# Fitting a nanobody to a MerR-type helix-turn-helix protein

A loop tyrosine, able both to pack and to hydrogen-bond, was the only aromatic residue at the binding site on this target, an HTH merR-type domain-containing protein from Actinomycetes.

Target sequence: MTTLRSSLPMTDPAHDNRPAPHQPVYAISVAAELSGAPVQSIRLWERRGLLNPRRSPGGTRRYSADDLDRIARITNLVAAGVNIAGIGRILDLEDENTVLRGARQQIVGQHKSSRP

Starting nanobody (VHH): EVQVVESGGGLVQPGGSLRLSCAASGFGSGSTILLIGWYRQAPGNQHERVAIIANNGRTSYPDSVKGRFTISRDNAKNTGYLQMNSLKSEDTAVYYCATAIQYSNGDQTTYWGQGTQVTVSS

Modelled complex:
């Protein structure tokens, strides 16, 4: 079976941020169990705009590895006593900070040596 | 049936290292291990996710272990590994392996091991 990938099938998977046809996705029950969050909490967080999982053709929610990481971030903030509104703001700031640090790292180049 | 078995726990001094193994078996030839994860629980605490690795090689770690713990998998052996370096007393816990398995019909199920004790103490 030949996939209709781009005309250049040589892709660098280390830096590929495109959706891949084989990217693993998880059902809500698996996501809940692996994240330690109750299904009802995950649904609440989706309703409040903290999560936006993709849907299968049948309308069933499918969670990516990025969604699992985000659920873990939300869970940690809840455990720290942050309310839902604060969680949304913190997640937005963290995401923005990651982008800004990435842009800065690109400009400043190679002189930083601590890279865990 | 399906078995998930952890090994490699023990007593170690602060600053030391341990390597945990997680072997999965019994899930049939048409099934895929989508994810192997390591979780830990200290007395009085909730389970904490410490590492996951997906079948596409993507890994994730919380800040508490990032840079010190490394998860890997050997698909030929259906085995995951957690290399734990620079261990601290805070890392003392029972460590559990979890696997998410997708069967050929598309159904997904999570299996957990029995846990292995890691104690970091001087």

All structures and binding changes were computed, not measured. Numbering runs sequentially along each chain rather than by an antibody scheme.

Initially, the binder's CDR1 leucines, L34 and L35, lay against target Y26, while its R49 and R58 formed salt bridges with target D69. Each variant was built from and compared with the incumbent, the best design so far.

## 1. N56M, S60G and T110N

Binding was modelled for N56M and S60G in CDR2 with T110N in CDR3, which hurt it greatly. Binder S60 had hydrogen-bonded to target D69, T110 had rested on target E33, and N56 had grazed target Q23 and P24. No reliable pose emerged to show which replacement mattered.

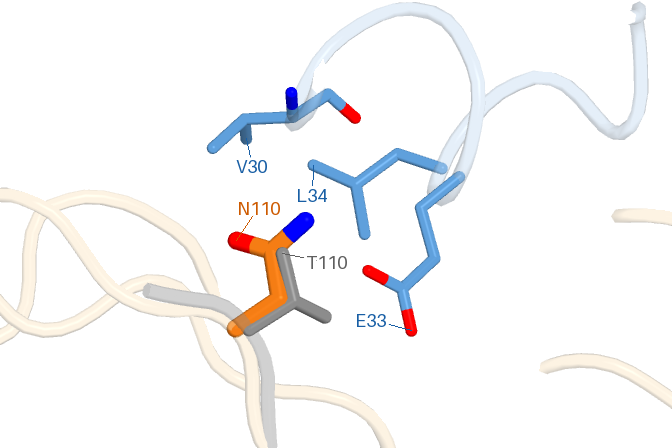
T110N overlaid on the earlier pose near target V30, E33 and L34, with the old side chain gray, the new orange and target residues blue. Only one of the repeated predictions is pictured each time, with dashes for its possible hydrogen bonds; the discussion ignores those that don't recur across predictions.

## 2. L35Y, N55D and T110V

The predicted effect of L35Y, N55D and T110V on binding was favorable. In a shifted pose, binder Y35 covered target V30, E33 and L34, where leucine had met target Y26 and L34. In CDR2, D55 packed against and hydrogen-bonded to target Y26, whereas asparagine had only brushed target P24. Binder positions 110 and 112 stopped packing against target E33.

A broad ring plausibly suited the helix surface, and a carboxylate the tyrosine hydroxyl, but neither was tested alone. All three replacements entered the incumbent.

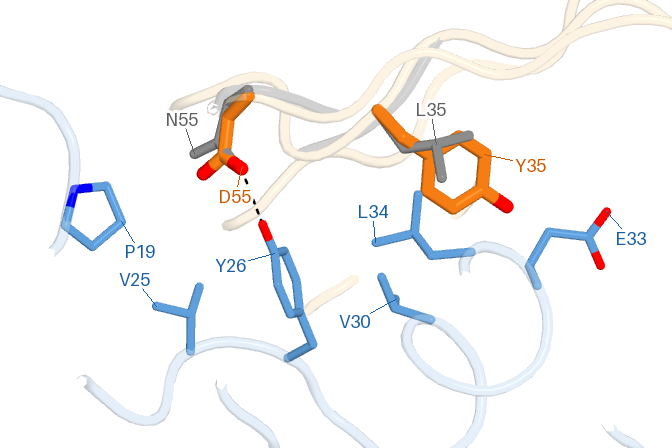
L35Y and N55D with target Y26, V30, E33 and L34.

## 3. L34N, R58M and G106Q

With L34N, R58M and G106Q, the binder was expected to bind far less tightly. Its L34 had contacted target Y26 and V30, R58 in CDR2 had paired with target D69, and the G106 backbone in CDR3 had hydrogen-bonded to target R62. Losing hydrophobic surface, charge or glycine's flexibility could each have mattered, but the variant gave no dependable pose.

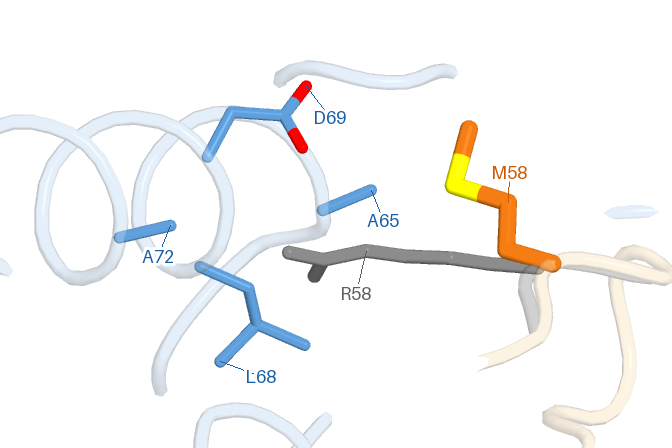
R58M overlaid on the earlier pose near target A65, L68 and D69.

## 4. Y35I and A54Q

Binding was computed for Y35I and A54Q, which neither helped nor hurt appreciably. Binder I35 kept target L34 but exchanged target V30 and E33 for Y26. In CDR2, alanine had touched target L34; Q54 reached target P24, Y26 and A65, hydrogen-bonding to the tyrosine. Binder R58 lost its salt bridge, so gains and losses may have cancelled. The incumbent stayed.

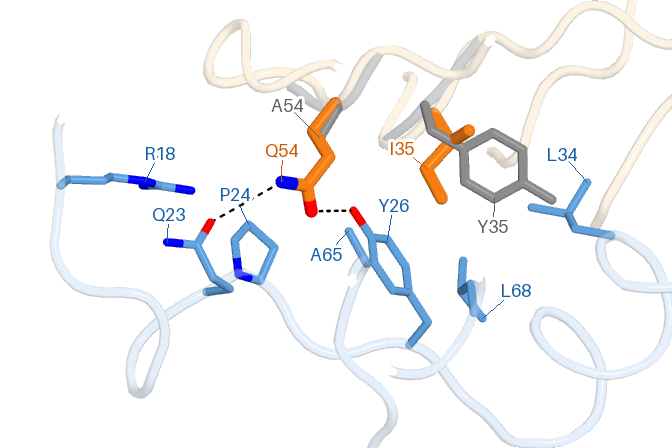
Y35I and A54Q with target P24, Y26, L34 and A65.

## 5. A54F

The modelled effect of A54F on binding was essentially null. As the pose shifted, the ring met target Y26, A65 and L68 instead of L34, and binder D55 gained target P24. There was evidently room for bulk but no reward, and alanine was retained.

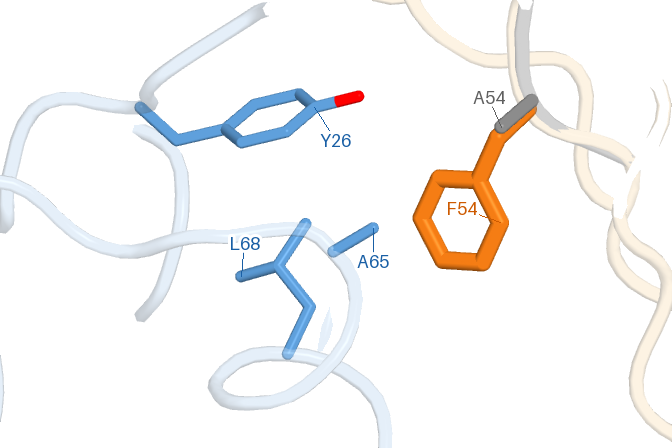
A54F with target Y26, A65 and L68.

## 6. R58Y

With R58Y, the binder was expected to bind about as tightly. The salt bridge to target D69 became a hydrogen bond, the ring lay against target P21 and A65, and binder L34 gained target V25. Extra packing perhaps offset the lost charge pair. The incumbent kept arginine.

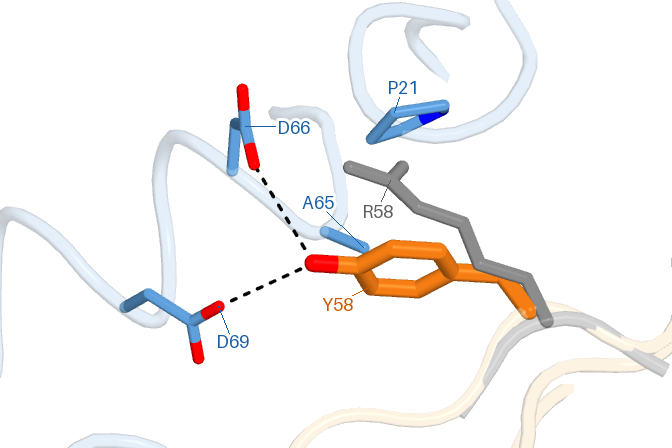
R58Y with target P21, A65, D66 and D69.

## 7. L34M, Y35M and A54V

Binding was modelled for L34M, Y35M and A54V, which weakened it. Binder M34 held target Y26, adding a backbone hydrogen bond, but lost target V30. Binder M35 retained only target L34, and V54 merely skimmed target Y26 and A65. Thinner coverage of the helix was a likely cause, although binder W112 regained target E33. Nothing was kept.

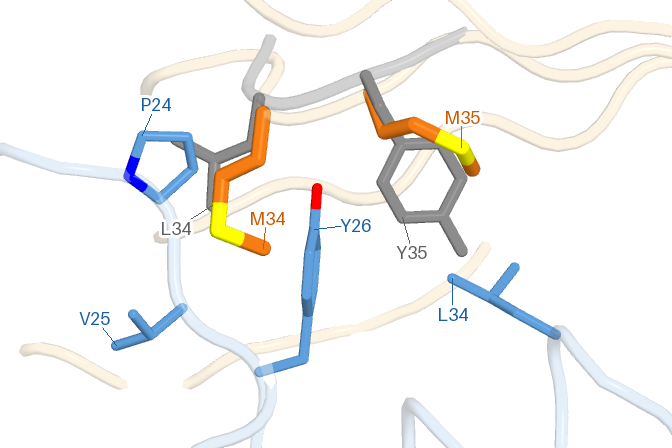
L34M and Y35M with target P24, V25, Y26 and L34.

## 8. I52N, N56W and R58M

The predicted effect of I52N, N56W and R58M, all in CDR2, was strongly unfavorable. Binder I52 had packed against target E33 and L34, whereas asparagine found no lasting contact. Binder M58 touched target A65 instead of pairing with D69, and W56 only grazed target R18. Lost packing and lost charge may both have contributed, and the incumbent stood.

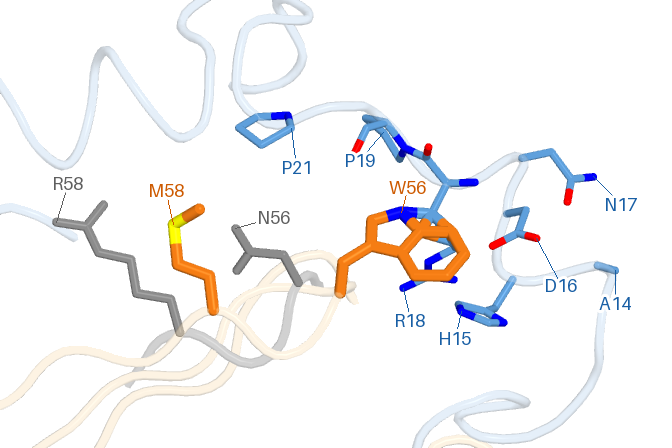
N56W and R58M with target R18, P19 and P21.

## 9. Y35L and Q108E

With Y35L and Q108E, the binder was expected to bind less tightly. In CDR3, Q108 had hydrogen-bonded to the backbone of target V25 and A27. Glutamate, whose side chain lacks a donor, kept only the latter bond, though it formed a salt bridge with target R62. Binder position 35 gave up target V30 and E33, and binder R58 lost its salt bridge. The new charge pair apparently could not cover these losses, and neither replacement was kept.

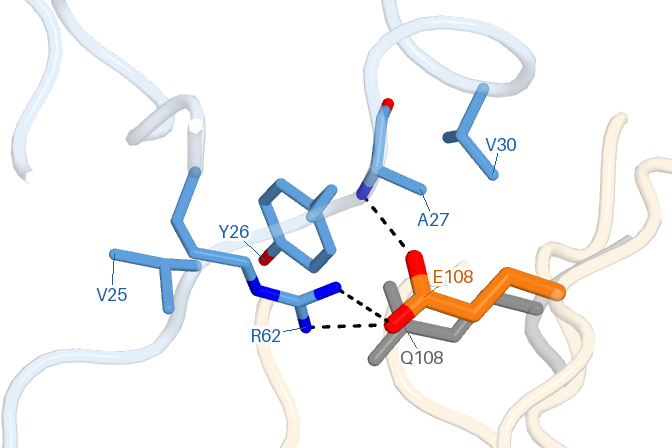
Q108E with target V25, A27 and R62.

## 10. S60R

Binding was computed for S60R, which helped it. In the incumbent, this CDR2 serine had no stable partner. Arginine hydrogen-bonded to the backbone of target L34 and S35 and packed against the latter. Its length probably brought its donors to the carbonyls exposed at the helix end. R60 joined the incumbent.

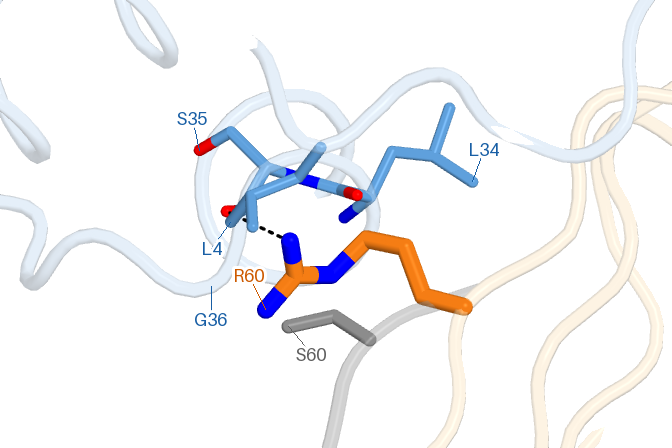
S60R with target L34, S35 and G36.

## 11. G28S, N56D and A100V

The modelled effect of G28S, N56D and A100V was roughly neutral. Binder position 28 in CDR1 remained without steady contact. In a different pose, two marginal binder positions became engaged: D56 against target P24, and V100 in CDR3 against target Y26 and V30. This brought no net advantage, and the incumbent stayed.

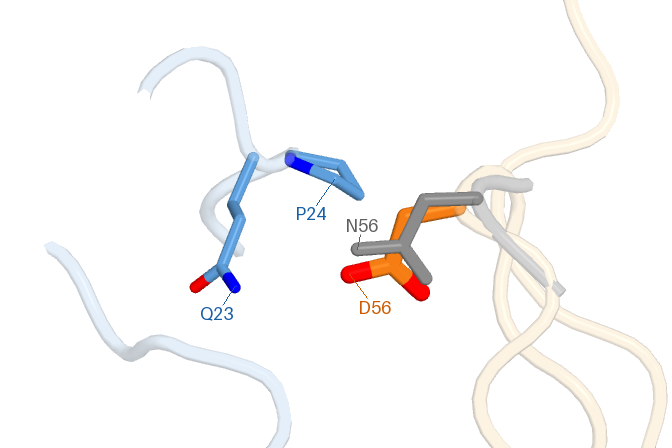
N56D with target Q23 and P24.

## 12. R60T

With R60T, the binder was expected to bind less tightly. Threonine only brushed target L34, losing arginine's hydrogen bonds to the target backbone. Like serine, it seemed too short to reach the helix end, and arginine remained.

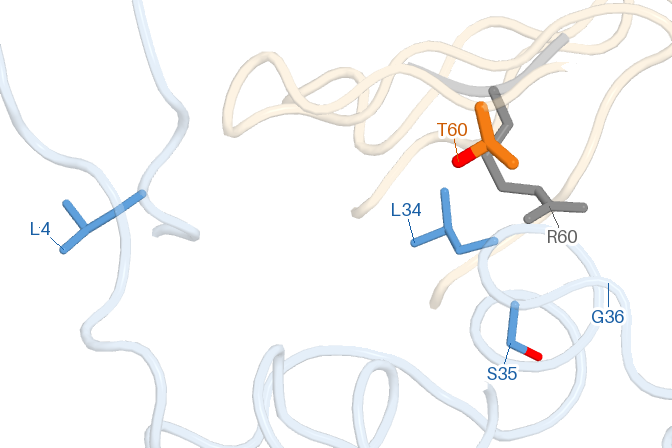
R60T with target L34, S35 and G36.

## 13. T32Y, A54L and Q108W

Binding was modelled for T32Y, A54L and Q108W, which hurt it severely. Binder T32 in CDR1 had lacked a steady partner, and A54 had touched target L34. Tryptophan presumably could not reproduce glutamine's bonds to target V25 and A27, but with three replacements and no trustworthy pose, that remained a guess. All were discarded.

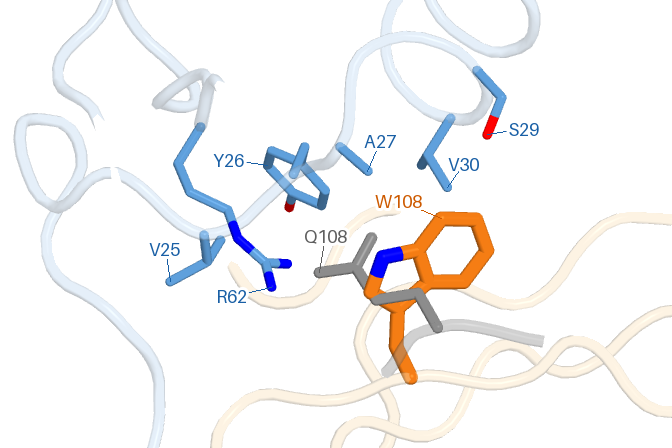
Q108W with target V25, Y26, A27 and V30.

## 14. N56D and Y103F

The predicted effect of N56D and Y103F was favorable. Binder position 56 only skimmed the target near Y26 and A65, before and after, and neither ring at CDR3 position 103 made lasting contact. The contacts did not explain the gain. Both replacements entered the incumbent.

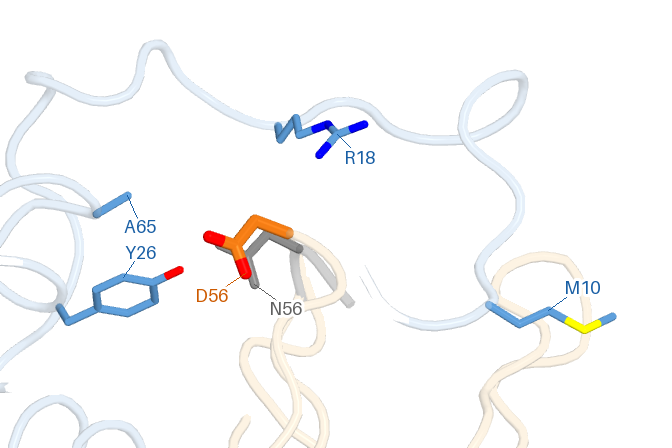
N56D with target R18, Y26 and A65.

## 15. Y35I, D56N and R58N

With Y35I, D56N and R58N, the binder was expected to bind much less tightly. Its R58 had hydrogen-bonded to the target A65 backbone, packed against target L68 and paired with target D69; asparagine did none of this. Binder I35 traded target V30 and E33 for Y26, while N56 stayed peripheral. Binder L34 also lost target V30, and D55 lost target Y26, suggesting that the disruption had spread. The incumbent stood.

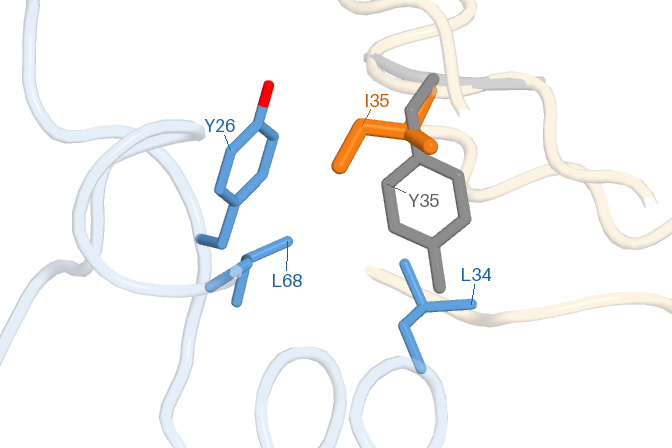
Y35I with target Y26, L34 and L68.

## 16. Y35H and R58F

Binding was computed for Y35H and R58F, which hurt it greatly. In a different pose, binder H35 hydrogen-bonded to target Y26 and kept target L34 but left V30 and E33. Binder F58 lay against target H22 and A65 and, unlike arginine or tyrosine, had no donor for target D69. Either loss could have been responsible, and neither replacement was kept.

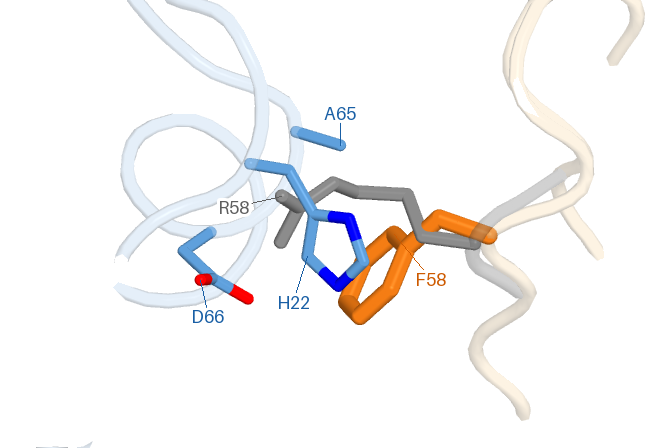
R58F with target H22, A65 and D66.

## What the predictions favored

The best design was variant 14, carrying L35Y, N55D, N56D, S60R, Y103F and T110V. It was predicted to bind far better than the start, with moderate confidence in its interface.

Final sequence: EVQVVESGGGLVQPGGSLRLSCAASGFGSGSTILYIGWYRQAPGNQHERVAIIADDGRTRYPDSVKGRFTISRDNAKNTGYLQMNSLKSEDTAVYYCATAIQFSNGDQTVYWGQGTQVTVSS

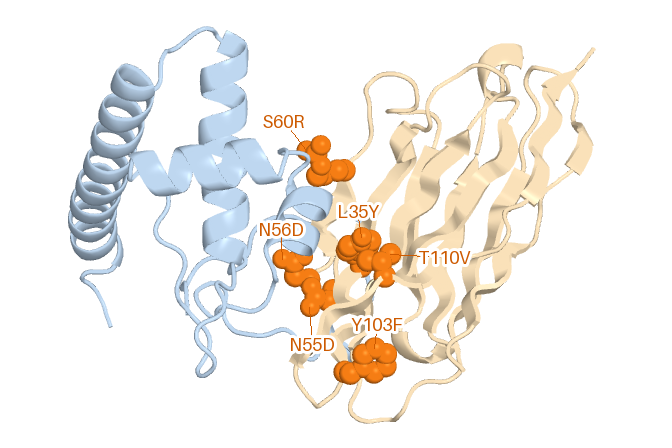
The final complex, with the target pale blue, the binder pale orange and side chains differing from the start as orange spheres.

The predictions favored covering target Y26, V30, E33 and L34 with hydrophobic and aromatic side chains: binder L34, Y35 and I52. Alanine sufficed at binder position 54. Around this patch, binder D55 hydrogen-bonded to target Y26, framework Y39 and R49 engaged target E33, and the binder G106 backbone met target R62.

They also favored long hydrogen-bond donors: glutamine at binder position 108 for the target loop backbone, arginine or tyrosine at 58 for target D69, and arginine at 60 for the helix end, the only gain isolated by a single replacement.

The clearest thing to avoid was a short side chain at binder position 60. Less certainly, because the replacements came in combinations, the predictions disfavored asparagine at binder positions 34 or 52, giving up the tyrosine at 35, short or nonpolar residues at 58, and losing the amide at 108.